# Mutating a nanobody against ZapC

The target is ZapC, a cell division protein from Gammaproteobacteria. The site combines a strand and its flanking loops, one face of a helix, and a neighboring loop and strand.

Target sequence: MLRPSERWYWTYCPTKDRLLLDISDDAQFCSPFAASQLISQPVQQALSMAEAEMFWAIDDSLQLLALPPTVRLEICLTALSSAFVLPQGHKSWYFQAYSEYSPKAFELVRLHGSNSQYALVVATEGQSSSCLLLGEVDTLAGKTLPRLHLLRLLNNRLLPLQQGAQYRQSA

Starting nanobody: EVQLVESGGGLVQAGGSLRLSCVASGITIKGNELAWYRQPPGNERDWVATILIYLTSYADSVKGRFTVSRDNAKNTLYLQMNSLEPEDTATYYCWDRDDDIWGQGTLVTVSS

Predicted complex (target, then binder):
Amino acid sequence: MLRPSERWYWTYCPTKDRLLLDISDDAQFCSPFAASQLISQPVQQALSMAEAEMFWAIDDSLQLLALPPTVRLEICLTALSSAFVLPQGHKSWYFQAYSEYSPKAFELVRLHGSNSQYALVVATEGQSSSCLLLGEVDTLAGKTLPRLHLLRLLNNRLLPLQQGAQYRQSA
Amino acid sequence: EVQLVESGGGLVQAGGSLRLSCVASGITIKGNELAWYRQPPGNERDWVATILIYLTSYADSVKGRFTVSRDNAKNTLYLQMNSLEPEDTATYYCWDRDDDIWGQGTLVTVSS
């Protein structure tokens, strides 16, 4: 698996209207985020030490899911890119409510719409968290959300990953 | 039945372009890790390009000339090949890693 490097650069590409991470001559990450969704439009901004630490913390959490290295890399990069995204309103009515829970950043959690799915907590703020879906989920509002969809949820929609649980569903 | 079918191969002059298609049936490729491989005459199958949802990668020999893409609505993987060289002559295969399914291949011949 490619390792994060200070020679990786965030760049907003006007032609594609997407935030990119320039990894190497052989690999490209093209995030789902257009200019209208971004706090700022970086120009050749080197990957920071903090972003590298976030990358490894997320990859460590993902070890619980026995995912291929390429899939883990994509999840990590998508999570890193979310830090550039403008604050969103929460979509908590999409999922069942439970008891109050205070997740840690980069923790794996479970969500329950019409089906159950794993998510990665990419950031926490007060009683809500930004979450990255690790698989497709059918919401309680009749909408289907794809894998790697970013959304904000109140913390009482999140359940901790049970100790000893293994990932048994395709992402 | 589940299958991947490549098309778009043929004879092209050096410097030309082709676009290969790989249509999936019986499965959904949305979100899957997909790849193009090629097998030159008398040689082993070589990796060409890989695509995930947001991440793409290319072999050194094709970087800057080939572009992999997908259209989830058409359940189709594409390979745009530009600035073709005689060394690109091969049978091109698509592969769905998640389902471990290969296509039957499409022949590309690049003449000088």
């Amino acid at each position: 698996m490619l390792r994060p490097s200070e020679r990786w650069y965030w760049t907003y590409c006007p032609t594609k209207d997407r935030l990119l991470l320039d990894i190497s001559d052989d690999a490209q990450f093209c995030s789902p985020f257009a200019a209208s969704q971004l706090i700022s439009q970086p120009v050749q901004q080197a990957l920071s030490m903090a972003e590298a630490e976030m990358f490894w913390a997320i990859d460590d959490s993902l070890q619980l899911l026995a995912l291929p290295p390429t899939v883990r890399l994509e999840i990590c990069l998508t999570a890193l890119s979310s830090a550039f995204v403008l604050p969103q309103g929460h979509k908590s009515w999409y999922f069942q409510a439970y008891s109050e829970y205070s997740p840690k950043a980069f923790e794996l959690v479970r969500l329950h719409g019409s089906n159950s799915q794993y998510a990665l907590v990419v950031a926490t703020e007060g009683q809500s968290s930004s979450c990255l879906l690790l698989g497709e989920v059918d919401t309680l509002a009749g909408k289907t959300l794809p894998r790697l969809h970013l959304l904000r949820l109140l913390n009482n929609r999140l359940l901790p990953l049970q100790q000893g649980a293994q990932y048994r569903q395709s992402a | 039945e589940v299958q991947l079918v490549e098309s778009g191969g043929g004879l092209v002059q050096a410097g030309g372009s082709l676009r290969l298609s790989c249509v999936a049936s019986g499965i959904t490729i949305k979100g899957n890790e997909l790849a193009w491989y090629r097998q030159p005459p008398g040689n082993e199958r070589d990796w060409v390009a890989t695509i995930l949802i947001y991440l793409t990668s290319y072999a050194d020999s094709v970087k800057g000339r080939f572009t992999v893409s997908r259209d989830n609505a058409k359940n189709t993987l594409y390979l745009q090949m530009n600035s073709l060289e005689p060394e690109d002559t091969a049978t091109y295969y698509c592969w769905d890693r998640d389902d471990d399914i290969w296509g039957q291949g499409t022949l590309v011949t690049v003449s000088s």

All structures and binding effects here come from computation, not experiment. Numbering is sequential along each chain rather than by an antibody scheme. Each trial mutates the baseline, meaning the best nanobody so far.

## Leu52 to Ala

Leu52, in CDR2, rests against the target's helix at Thr70, Val71 and Glu74. With Ala, predicted binding is greatly weakened. No reliable pose emerges, probably because a methyl group cannot cover that surface.

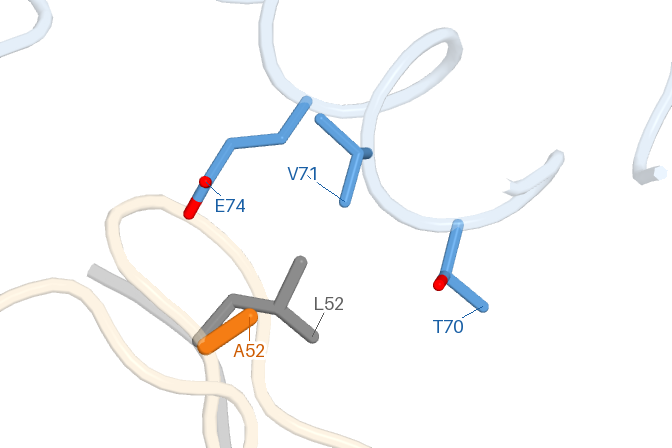
Leu52 to Ala on the earlier pose near target Thr70, Val71 and Glu74, with the old side chain gray, the new one orange and target residues blue. Only one of the repeated predictions is pictured each time, with dashes for its possible hydrogen bonds; the text goes by what most predictions agree on, which may be fewer bonds.

## Tyr54 to Leu, Tyr58 to Arg

Both sit in CDR2. Tyr54 nestles among target Phe29, Pro32, Thr78 and Leu148, and its backbone hydrogen-bonds to target Cys30 and Glu74. Tyr58 pairs backbones with target Asp26.

In predicted binding, this variant is far inferior to the baseline. It has no dependable pose, and the two effects cannot be separated here.

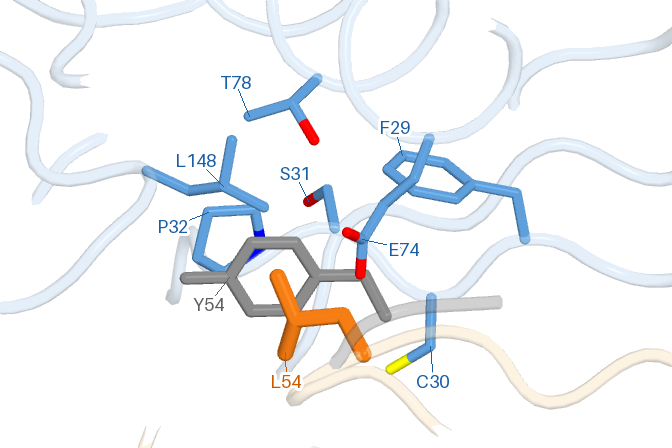
Tyr54 to Leu near target Phe29, Pro32, Thr78 and Leu148.

## Gly31 to Asp

Gly31, in CDR1, has no lasting contact with the target. With Asp, the nanobody is predicted to bind more tightly, and it becomes the baseline.

Asp31 leans against target Arg147, while the binder's Lys30 gains a salt bridge to target Glu136. An acid near arginine plausibly helps draw the loop in.

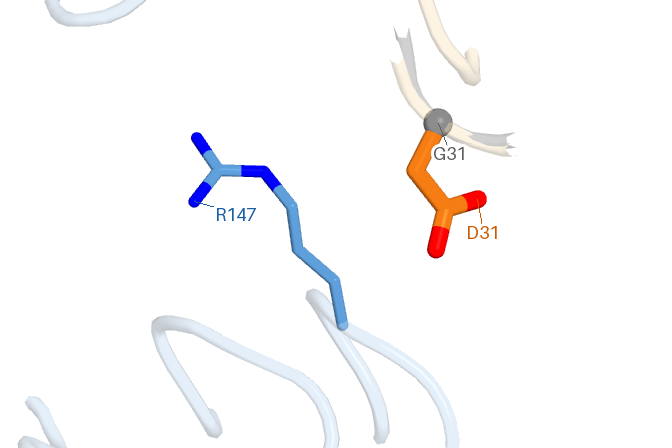
Gly31 to Asp beside target Arg147.

## Thr56 to Tyr, Arg97 to Phe

Thr56 in CDR2 pairs backbones with target Gln28, and Arg97 in CDR3 touches target Pro68. Following these mutations, the complex shows severely impaired predicted binding. No convincing pose remains. A bulky ring might disturb the strand pairing, but either change could be responsible.

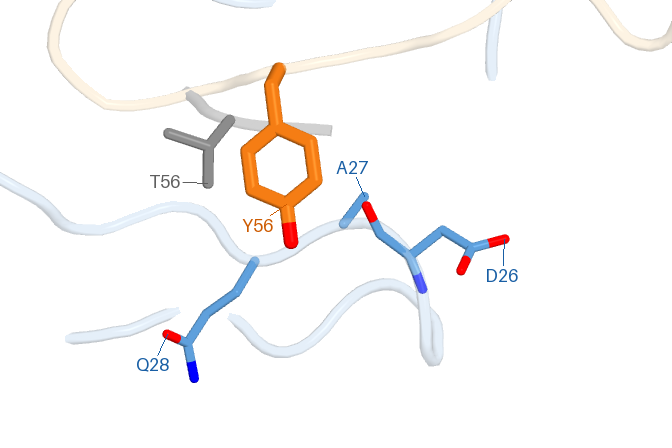
Thr56 to Tyr near target Asp26, Ala27 and Gln28.

## Tyr54 to Glu

This puts an acid where the ring meets target Phe29, Pro32, Thr78 and Leu148. The predicted verdict is strongly unfavorable.

The nanobody adopts a different pose, with Glu54 making no consistent contact. Burying a charge in a mostly nonpolar pocket near target Glu74 is probably too costly.

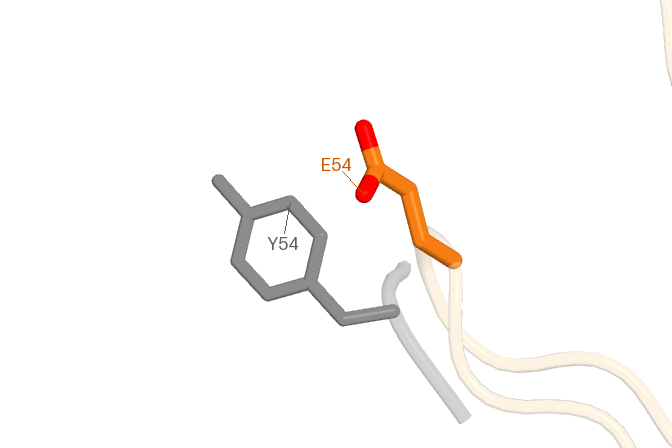
Tyr54 to Glu, with the old binder laid onto the new pose and no target residue close enough to draw.

## Tyr54 to Trp

A larger aromatic now replaces the tyrosine in that same pocket. In the model, this appears to compromise binding badly. No trustworthy pose is found, which suggests the indole is too large or awkwardly shaped.

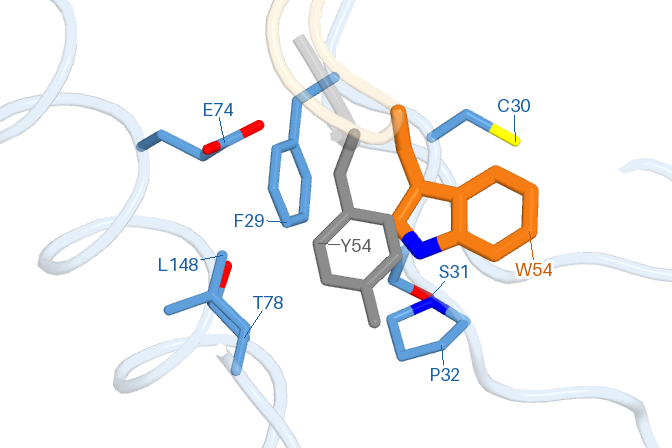
Tyr54 to Trp on the earlier pose near target Phe29, Pro32, Thr78 and Leu148.

## Ser57 to Ile, Tyr58 to His

In CDR2, Ser57 touches target Ala27, and Tyr58 pairs backbones with target Asp26. Predicted binding improves, and both mutations join the baseline.

The contact partners stay the same, so they do not explain the gain. Ile favors strands and offers more nonpolar surface, but neither mutation is tested alone.

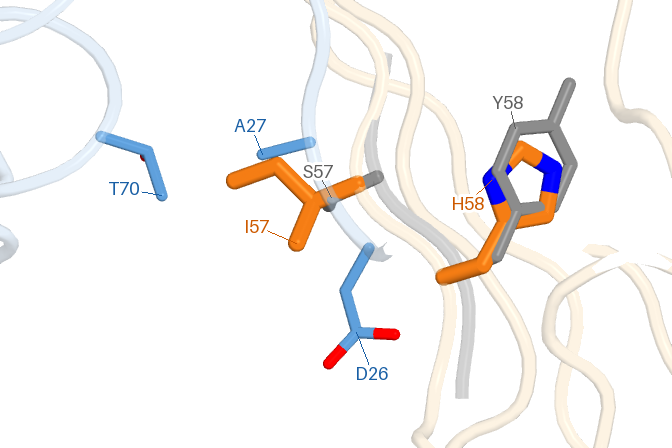
Ser57 to Ile and Tyr58 to His near target Asp26, Ala27 and Thr70.

## Tyr54 to Val, Thr56 to Ser

Tyr54 occupies the pocket beside target Phe29, while Thr56 pairs with target Gln28. These smaller residues presumably make the nanobody a far poorer binder than the baseline.

Both keep their backbone bonds, but the pose shifts and Val54 no longer reaches target Pro32, Thr78 or Leu148. The binder's Leu55 loses its backbone bond to target Glu74, and its Lys63 leaves target Asp25. An underfilled pocket is a likely cause, though Ser56 may contribute.

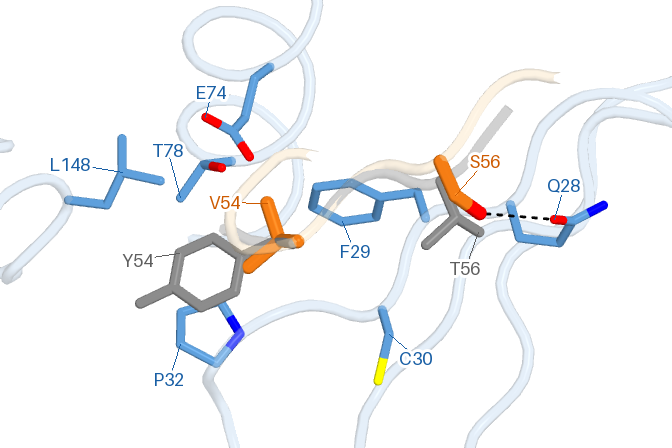
Tyr54 to Val and Thr56 to Ser near target Gln28, Phe29, Pro32 and Glu74.

## Tyr54 to Leu

Here Leu alone replaces the ring lying against target Phe29, Pro32, Thr78 and Leu148. The result is a looser predicted binder than the baseline.

Leu54 reaches all four and keeps its backbone bonds, yet neighboring Leu55 loses its bond to target Glu74. Nonpolar bulk seems to substitute only partly for the tyrosine's flat shape.

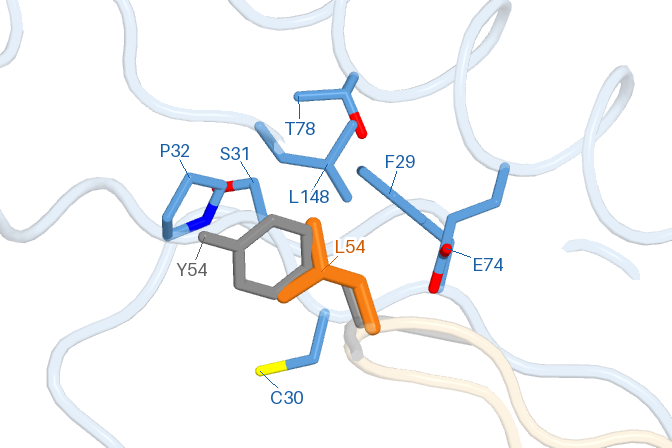
Tyr54 to Leu near target Phe29, Pro32, Glu74, Thr78 and Leu148.

## Leu55 to Asn, Thr56 to Ser

Leu55 in CDR2 lies against target Phe29, Leu73 and Glu74, and Thr56 pairs with target Gln28. After these mutations, modelled binding falls sharply, leaving no reliable pose. A polar amide probably suits that greasy patch poorly, although Ser56 is not tested separately.

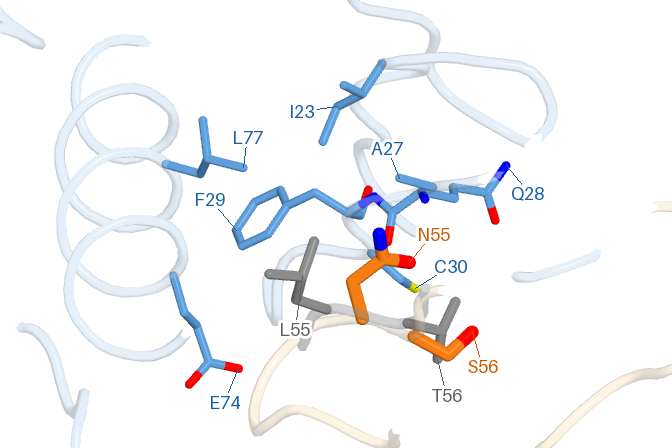
Leu55 to Asn and Thr56 to Ser on the earlier pose near target Gln28, Phe29, Glu74 and Leu77.

## Glu33 to Tyr, Ile57 to Leu

Glu33 in CDR1 hydrogen-bonds to target Thr70, and Ile57 touches target Ala27. The predicted verdict is about neutral, so the baseline stays.

Tyr33 trades that bond for packing against target Val71 and Arg147, while Leu57 also reaches target Thr70. The binder's Thr56 gains a hydrogen bond to target Gln28, and its Lys63 leaves target Asp25. Gains and losses may cancel.

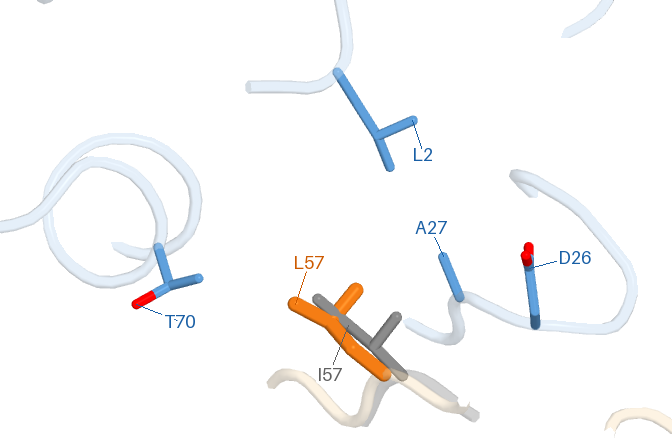
Ile57 to Leu near target Leu2, Asp26, Ala27 and Thr70.

## Asp31 to Glu

In the current baseline, Asp31 only grazes target Pro146. Lengthening it appears roughly neutral for computed binding, and Asp is retained.

Glu31 touches target Arg147 and hydrogen-bonds to its backbone, but also approaches the negatively charged target Glu136. That repulsion, along with the binder's Lys63 leaving target Asp25, may offset the benefit.

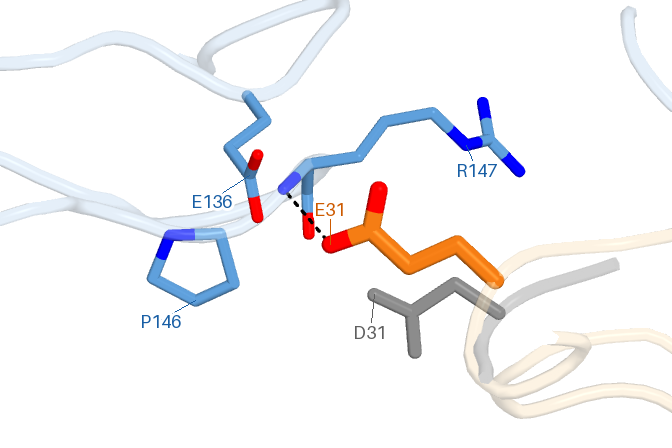
Asp31 to Glu near target Glu136, Pro146 and Arg147.

## Ile53 to Arg, Tyr54 to Lys, Leu55 to Tyr

Ile53 contacts target Arg147 and Leu148, while Tyr54 and Leu55 both meet target Phe29. All three CDR2 residues bond to target Glu74 through their backbones.

Predicted binding is drastically weakened, with no credible pose. Positive charges near target Arg147, lost nonpolar packing and crowding at position 55 could each contribute.

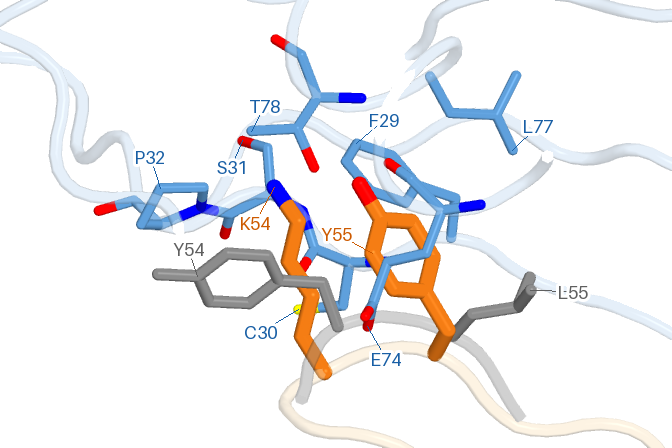
Leu55 to Tyr and Tyr54 to Lys on the earlier pose near target Phe29, Pro32, Glu74 and Leu77.

## Glu33 to Tyr, Ile53 to Leu, Arg97 to Leu

Glu33 bonds to target Thr70, Ile53 lies against target Arg147 and Leu148, and Arg97 touches target Pro68. For predicted binding, this variant is superior to the baseline, and all three mutations carry forward.

Tyr33 contacts target Val71 and Arg147 and hydrogen-bonds to target Glu74. Leu53 keeps the old contacts, while Leu97 has no stable partner. Elsewhere in the binder, Asp31's backbone bonds to target Arg147, Ile57 reaches target Leu2, His58 adds a bond to the backbone of target Asp26, and Lys63 leaves target Asp25.

Tyr33's hydrogen bond, absent in its earlier trial, may help, but the credit belongs to the combination.

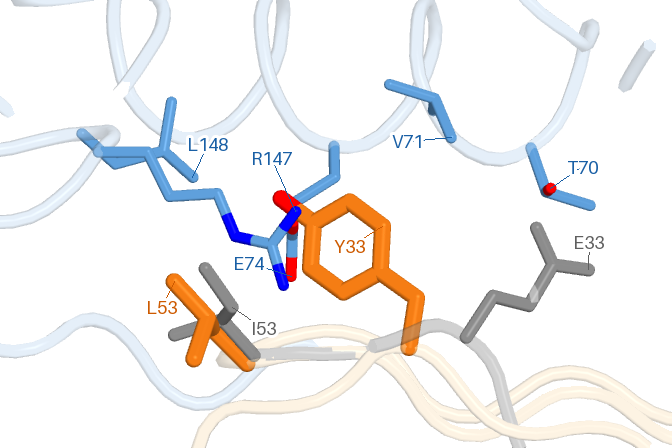
Ile53 to Leu and Glu33 to Tyr near target Val71, Glu74, Arg147 and Leu148.

## Leu52 to Asn

Leu52 now rests against target Thr70 and Glu74. With Asn, the nanobody is expected to bind far more loosely, and no dependable pose forms. Since Ala also fares badly, this position probably needs both bulk and nonpolar character.

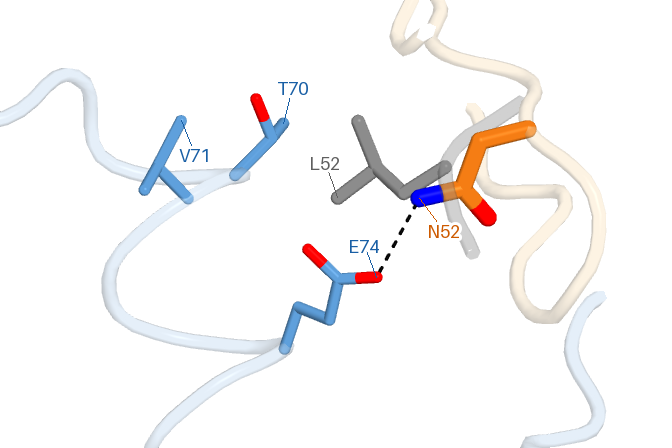
Leu52 to Asn near target Thr70, Val71 and Glu74.

## What ZapC wants from a binder

The best design combines Gly31 to Asp, Glu33 to Tyr, Ile53 to Leu, Ser57 to Ile, Tyr58 to His and Arg97 to Leu. It has a confidently modelled interface and far better predicted binding than the start.

Final nanobody: EVQLVESGGGLVQAGGSLRLSCVASGITIKDNYLAWYRQPPGNERDWVATILLYLTIHADSVKGRFTVSRDNAKNTLYLQMNSLEPEDTATYYCWDLDDDIWGQGTLVTVSS

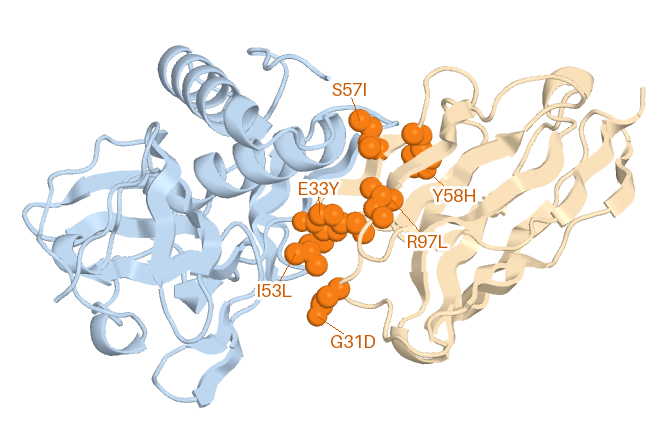
The final complex, with the target pale blue, the binder pale orange and side chains that differ from the start as orange spheres.

CDR2 carries the interface. Binder positions 54, 56 and 58 pair backbones with target Cys30, Gln28 and Asp26, while the backbone of positions 53 to 55 bonds to target Glu74. The predictions favor leucines at 52 and 55 against the helix, an aliphatic residue at 53, and tyrosine at 54 over every replacement tried. They also favor keeping Thr56 and adding Ile57 with His58, though these are only tested in combinations.

Around target Arg147, the preferred design places an acid at binder position 31, Tyr33, and a salt bridge from Asp98 in CDR3. The predictions argue against shrinking position 52 or making it polar, resizing the ring at 54, and putting charge into CDR2's nonpolar contact patch.